A glutamate on a helix near the C-terminus of the target, a type II toxin-antitoxin HicA family toxin, sits where acidic residues meet a small nonpolar patch. It offers a binder both a charge to pair with and a short carbon chain to lean on.

Target sequence: MSVNPLKNVSLKECRRFLLKVGCQNKRTTGGHEHWTRSDLLRPITIQTHIDPVPERIMKQIIKALEIDRDEFLEIMKSL

Starting nanobody: QVQLQESGGGLVQAGGSLRLSCAASGSDVLISRMGWYRQAPGKQRELVAVIRYKKPTYADSVKGRFTISRDNAKNTVYLQMDSLRPEDTAVYYCNAQTYANPLPQYWGQGTQVTVSS

Predicted structure:
């Protein structure tokens, strides 16, 4: 049975992941954290009151960062 | 900042094997790619092999003879060099890139590989 690495990612884990892949928390406004990296066209946004991070949001995040699911799983194991 | 330490170079006869190692330290962010470049006297530095996660890429001149692998827990990359030829003689440089910058950013000091006929 395959593990879905994008399900049940906590806010804490997501923040650690973003830091580890070179993103910075630029600003938090209105319950949203805005995370930047120099290659991103626009910030990654996560909602501070939704925990765990919804799977669809995690899909959007790794797509923006050009990290596939297997690479994401390996990164999460290293946290 | 990332520091890279190569080891494993040396003198070997043609047809022989060497294994290079490169350990990375000092980074607060993950290393996306690690790899090896080489430079022979009078030539430009050229890519030998690079690995991202589990996906290696090789220069055509070394395919089938060299194998790159990575131990992410140790932040260490290895280059197994088999069927060595005199034209493989060069200084081999370890390289690392982070996810935030796709260009090669960090370089080791290099290790000499000499293949005698």
């Amino acid at each position: 049975m395959s593990v879905n690495p994008l399900k049940n990612v906590s806010l804490k884990e997501c923040r650690r992941f973003l830091l580890k892949v070179g993103c910075q928390n630029k600003r938090t406004t209105g319950g949203h954290e805005h995370w930047t990296r120099s290659d991103l066209l626009r910030p990654i946004t996560i909602q501070t009151h939704i925990d765990p991070v919804p799977e669809r949001i995690m899909k959007q995040i790794i797509k923006a960062l050009e990290i596939d699911r297997d690479e994401f799983l390996e990164i999460m194991k290293s946290l | 900042q990332v520091q890279l330490q190569e080891s494993g170079g040396g003198l070997v006869q043609a047809g022989g094997s060497l294994r290079l190692s490169c350990a990375a330290s000092g980074s607060d962010v993950l290393i996306s790619r690690m790899g090896w470049y080489r430079q022979a006297p009078g030539k430009q530095r050229e890519l030998v092999a690079v690995i991202r996660y589990k996906k290696p890429t090789y220069a055509d001149s070394v395919k089938g003879r060299f194998t790159i692998s990575r131990d992410n827990a140790k932040n260490t990359v290895y280059l197994q060099m088999d069927s060595l030829r005199p034209e493989d003689t060069a200084v081999y440089y370890c390289n690392a890139q982070t996810y935030a910058n796709p260009l090669p950013q960090y370089w080791g000091q290099g290790t000499q590989v000499t293949v005698s006929s």

Numbering runs sequentially along each chain, without an antibody scheme. All structures and binding effects here are computational predictions, and only experiments could confirm them.

That glutamate is E71. The binder's R52, in CDR2, forms a salt bridge with it and hydrogen-bonds to the target's E66 backbone. Beside it, binder Y53 lies against target D70, E71 and E74, and binder K55 pairs with target D68. From CDR3, Y99 hydrogen-bonds to E71 and covers target V21, I67 and I75, while A100 meets target R37. In CDR1, V29 and L30 rest on the target's K20.

Each candidate carries substitutions in the binder and is compared with the incumbent, the best design so far.

## Candidate 1: L30R

L30R scores far below the incumbent. The leucine lies against the target's K20 and I75, with a backbone hydrogen bond to K20, whereas the arginine variant cannot be placed reliably. A positive charge probably suits neither the lysine nor the isoleucine.

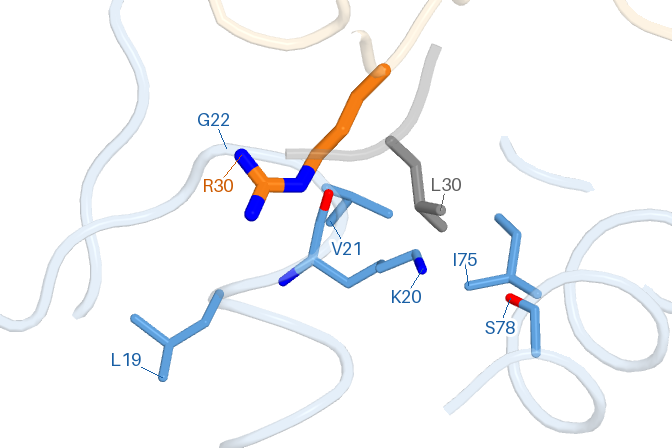
L30R near target K20 and I75, with the old side chain gray, the new one orange and target residues blue. These views use one predicted model apiece and draw its polar contacts as dashes; some don't hold up in repeat predictions, and the text doesn't count them.

## Candidate 2: D28S, V29G, L30G

With D28S, V29G and L30G, the modelled interaction gets weaker. D28 only grazes the target's K20, but the glycines remove side chains that cover K20 and I75. Lost packing and a floppier CDR1 could both explain the uncertain binding geometry.

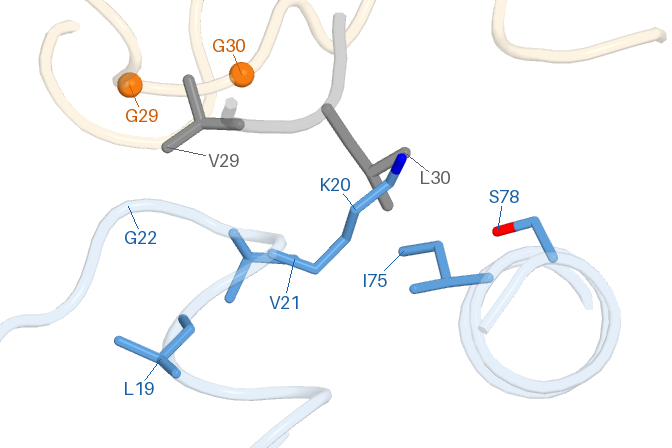
V29G and L30G beside target K20, V21 and I75.

## Candidate 3: D28V, L30W, Y99R

Together, D28V, L30W and Y99R score far below the incumbent, and no dependable arrangement emerges. Tryptophan may crowd the leucine's place by the target's I75, while arginine brings charge to the nonpolar surface under Y99. Their effects cannot be separated.

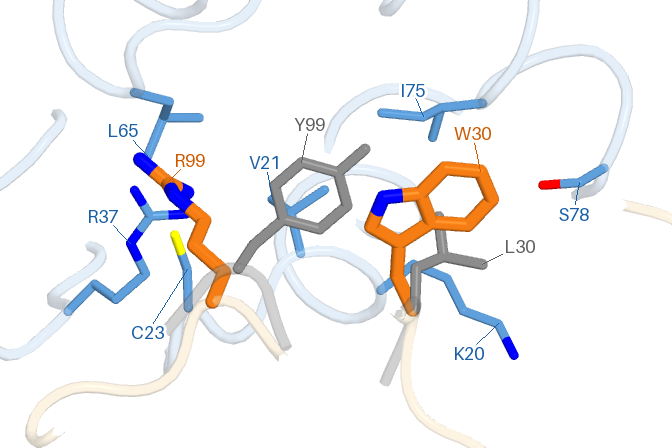
L30W and Y99R laid onto the earlier pose, near target K20, V21 and I75.

## Candidate 4: V29S, Q97N, P104V

V29S, Q97N and P104V score about level with the incumbent, which stays. Serine only brushes the target's K20, and the binder's L30 loses its backbone hydrogen bond there. Positions 97 and 104 make no lasting contact before or after. Neither V29's packing nor that bond appears essential.

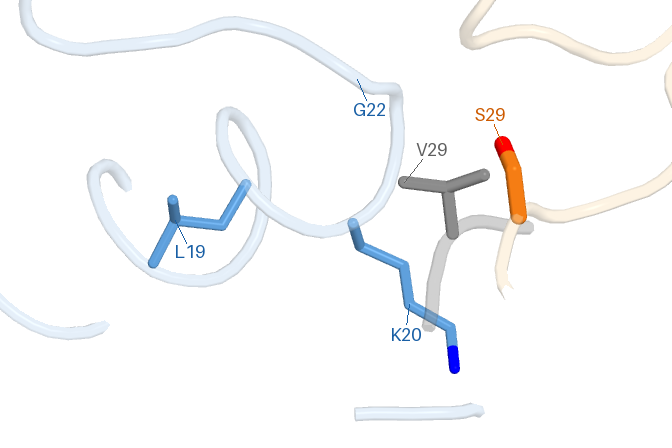
V29S beside target L19, K20 and G22.

## Candidate 5: Y99H

Y99H makes the modelled interaction weaker and leaves the binder's position uncertain. Histidine is shorter and more polar than tyrosine, so it probably struggles to cover the target's V21, I67 and I75 while reaching E71.

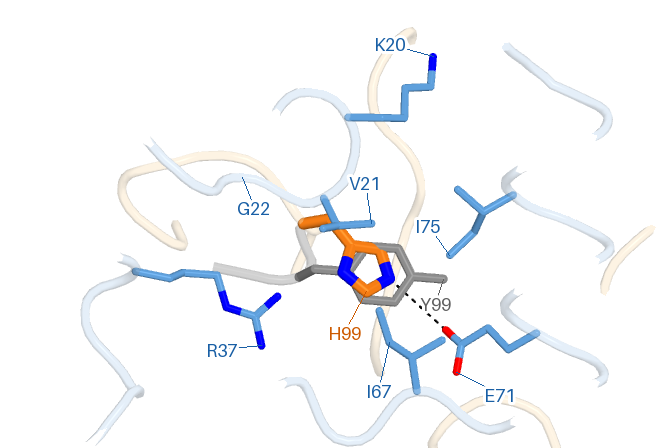
Y99H among target V21, I67, E71 and I75.

## Candidate 6: Y99F

The Y99F candidate scores below the incumbent. Phenylalanine keeps the packing against the target's V21, I67 and I75 but loses contact with E71, including the hydrogen bond. Only a hydroxyl has been removed, which suggests that this link matters in the present pose.

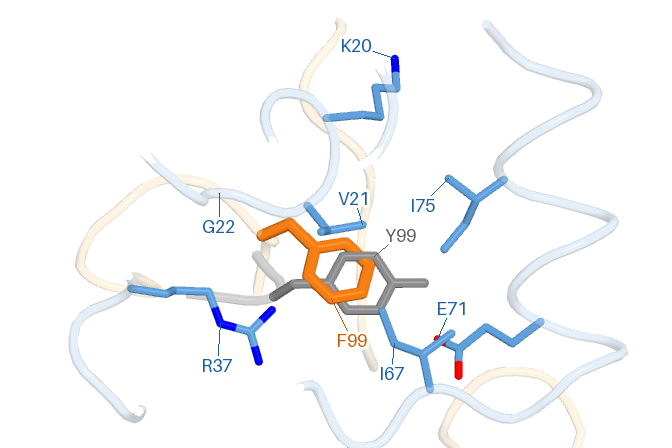
Y99F with target V21, I67, E71 and I75.

## Candidate 7: D28S, R52V, Y99W

Combining D28S, R52V and Y99W makes the modelled interaction much weaker, with no trustworthy placement. Valine cannot reproduce R52's bonds to the target's E71 and E66, and tryptophan lacks Y99's hydroxyl. Disturbing E71 from both sides is a plausible cause.

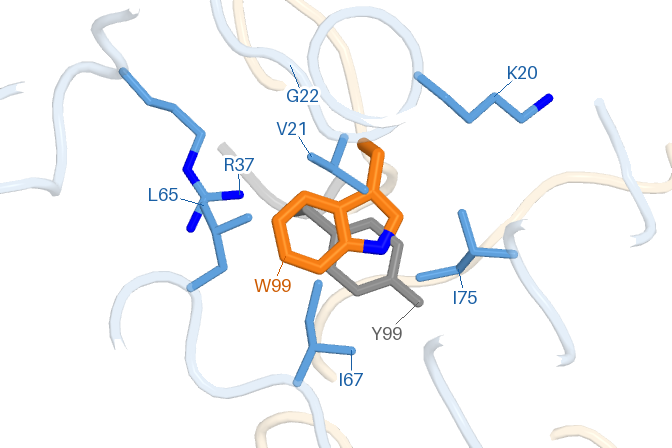
Y99W near target V21, I67 and I75.

## Candidate 8: Y53P, Y99G, A100T

Y53P, Y99G and A100T leave the design scoring far below the incumbent. The rings lying against the target's E71 disappear, and position 100 grows beside target R37. The complex is too uncertain to read, though losing so much aromatic surface is probably costly.

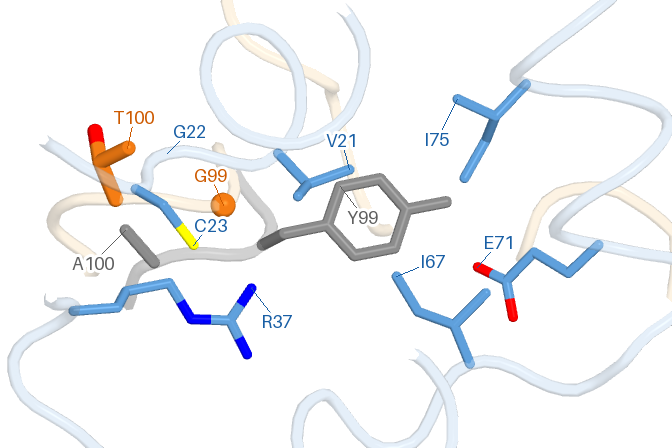
Y99G and A100T laid onto the earlier pose, near target V21, R37 and E71.

## Candidate 9: V29A, L30F, Y53K

The modelled interaction gets far weaker with V29A, L30F and Y53K, and the binder finds no settled position. The CDR1 surface against the target's K20 is reshaped. Lysine might complement target D70, E71 and E74, but lacks the flat face Y53 presents to them.

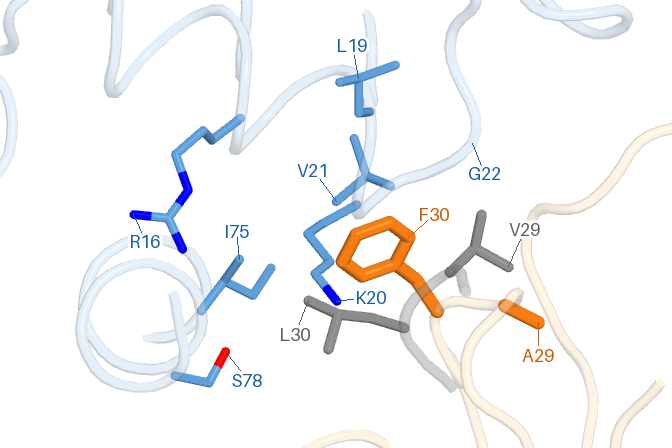
V29A and L30F laid onto the earlier pose, near target K20 and I75.

## Candidate 10: D28N, R52L, Y99F

This candidate, with D28N, R52L and Y99F, scores far below the incumbent and cannot be positioned reliably. Y99F alone costs less, so the other substitutions seem to add harm. R52L is the likelier cause, since leucine cannot form a salt bridge with the target's E71.

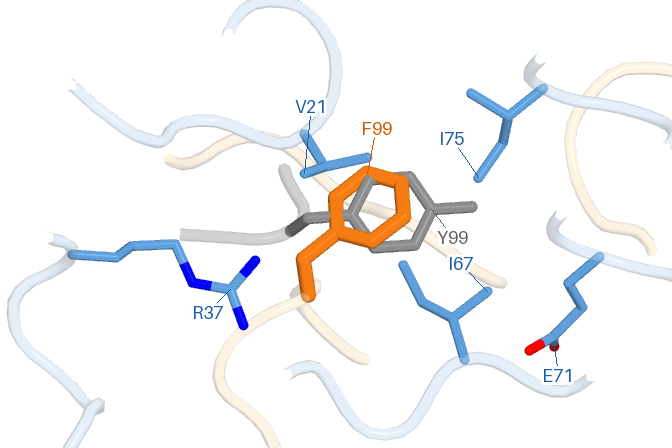
Y99F beside target V21, I67, E71 and I75.

## Candidate 11: L30V, Y99R, A100E

L30V, Y99R and A100E greatly weaken the modelled interaction. Valine has less reach toward the target's I75, and the tyrosine ring is gone. On paper, the new arginine could pair with target E71 and the glutamate with target R37, but no credible complex supports either pairing.

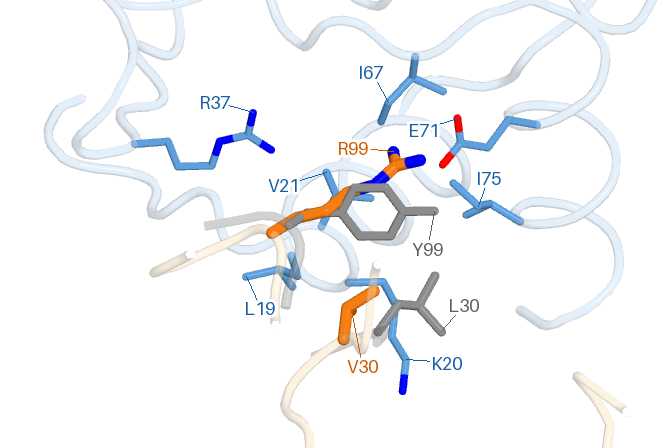
L30V and Y99R laid onto the earlier pose, near target K20, E71 and I75.

## Candidate 12: Y99S

On its own, Y99S scores far below the incumbent, with the binder's placement unresolved. Serine keeps a hydroxyl but is probably too short to deliver it to the target's E71 or to cover V21, I67 and I75.

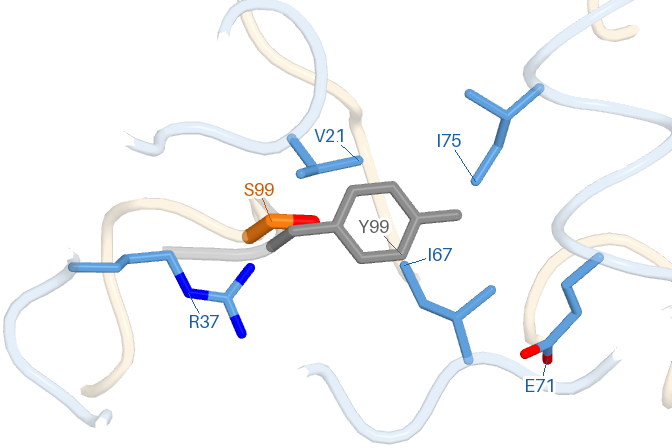
Y99S facing target V21, I67, E71 and I75.

## Candidate 13: D28V, Y53S, Y99I

After D28V, Y53S and Y99I, the modelled interaction is much weaker and its geometry unclear. Isoleucine is nonpolar but cannot hydrogen-bond to the target's E71, and serine gives up the ring against D70, E71 and E74. Either loss could contribute.

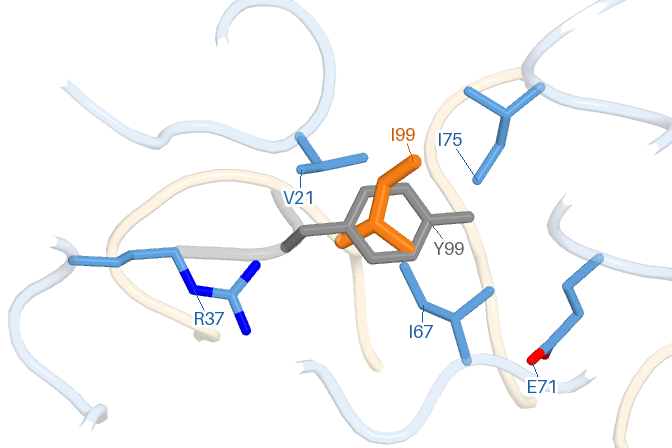
Y99I among target V21, I67, E71 and I75.

## Candidate 14: Y99E

Y99E scores about the same as the incumbent and does not replace it. The pose shifts: glutamate leaves the nonpolar patch for a salt bridge with the target's R37 and a backbone hydrogen bond with S38, though it lies near the like-charged D39.

The binder's R52 trades its salt bridge with target E71 for one with E66 and bonds to the L65 backbone, but approaches the positive R37. Binder Y53 loses target D70. Gains seem to offset losses in this different arrangement.

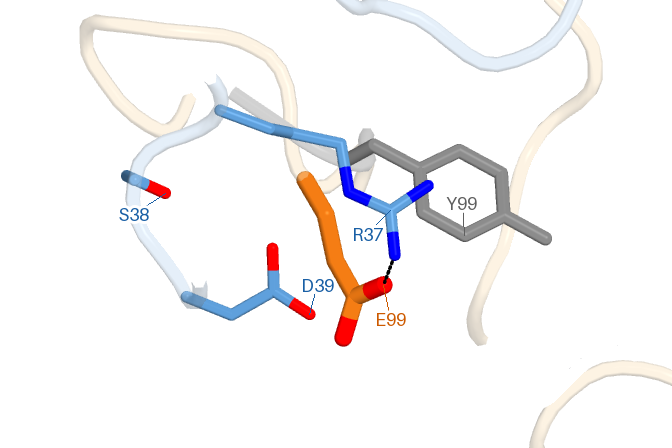
Y99E near target R37, S38 and D39, with the old binder laid onto the new pose.

## Candidate 15: K54V

K54V scores above the incumbent and takes its place. Despite the acidic surface nearby, this CDR2 lysine has no stable contact, whereas valine rests against the target's E74. Binder Y53 gives up target D70 and gains I75, and binder V29 reaches target V21. A compact nonpolar side chain may help the binder settle closer to the nonpolar patch.

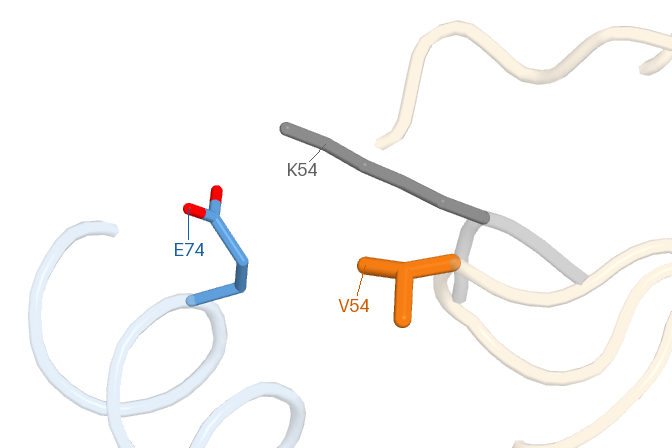
K54V beside target E74.

## Candidate 16: S32R, T98P, A100G

Added to K54V, the substitutions S32R, T98P and A100G make the modelled interaction stronger, and all are kept. The CDR1 serine has no steady contact, but arginine forms a salt bridge with the target's E71 and hydrogen-bonds to the E66 backbone. Binder R52 loses that backbone bond and its packing against E71, yet keeps its salt bridge.

Position 98 stays off the target, position 100 touches it only lightly before and after, and Y99 loses a backbone hydrogen bond to target R37. The new arginine is an appealing explanation, but proline and glycine could also reshape CDR3, and none is tested alone.

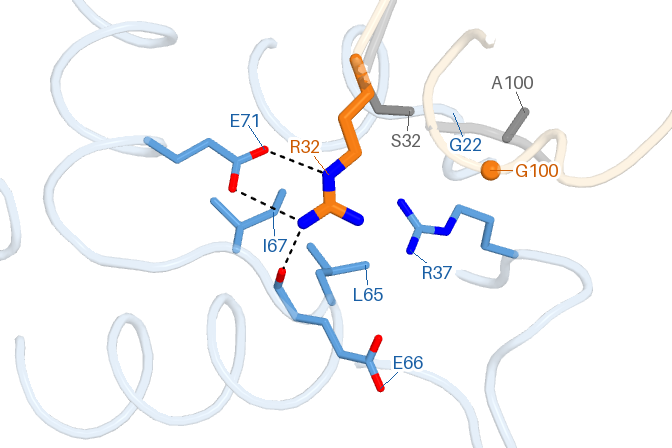
S32R and A100G with target R37, E66 and E71.

## What this target wants

The best design carries S32R, K54V, T98P and A100G. It scores far above the start, and its predicted interface is moderately confident.

Final sequence: QVQLQESGGGLVQAGGSLRLSCAASGSDVLIRRMGWYRQAPGKQRELVAVIRYVKPTYADSVKGRFTISRDNAKNTVYLQMDSLRPEDTAVYYCNAQPYGNPLPQYWGQGTQVTVSS

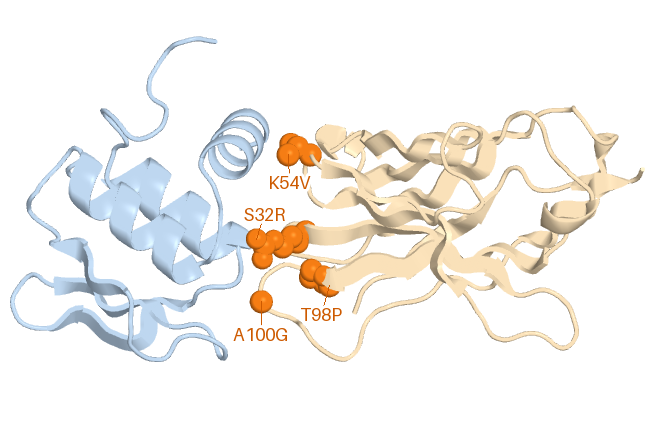
The final complex, with the target pale blue, the binder pale orange and side chains that differ from the start as orange spheres.

The predictions favor a binder built around the target's E71, with arginines at binder positions 32 and 52 forming salt bridges to it. In this pose, position 99 calls for tyrosine, whose ring covers target V21, I67 and I75 while its hydroxyl reaches E71. Leucine at 30 suits target K20 and I75, tyrosine at 53 lies across E71, E74 and I75, and valine at 54 adds packing against E74. Position 29 appears more tolerant.

The predictions discourage arginine at 30, as well as combinations that strip away R52's charge or Y53's ring. They also discourage replacing Y99: only glutamate breaks even, and it does so by shifting the pose.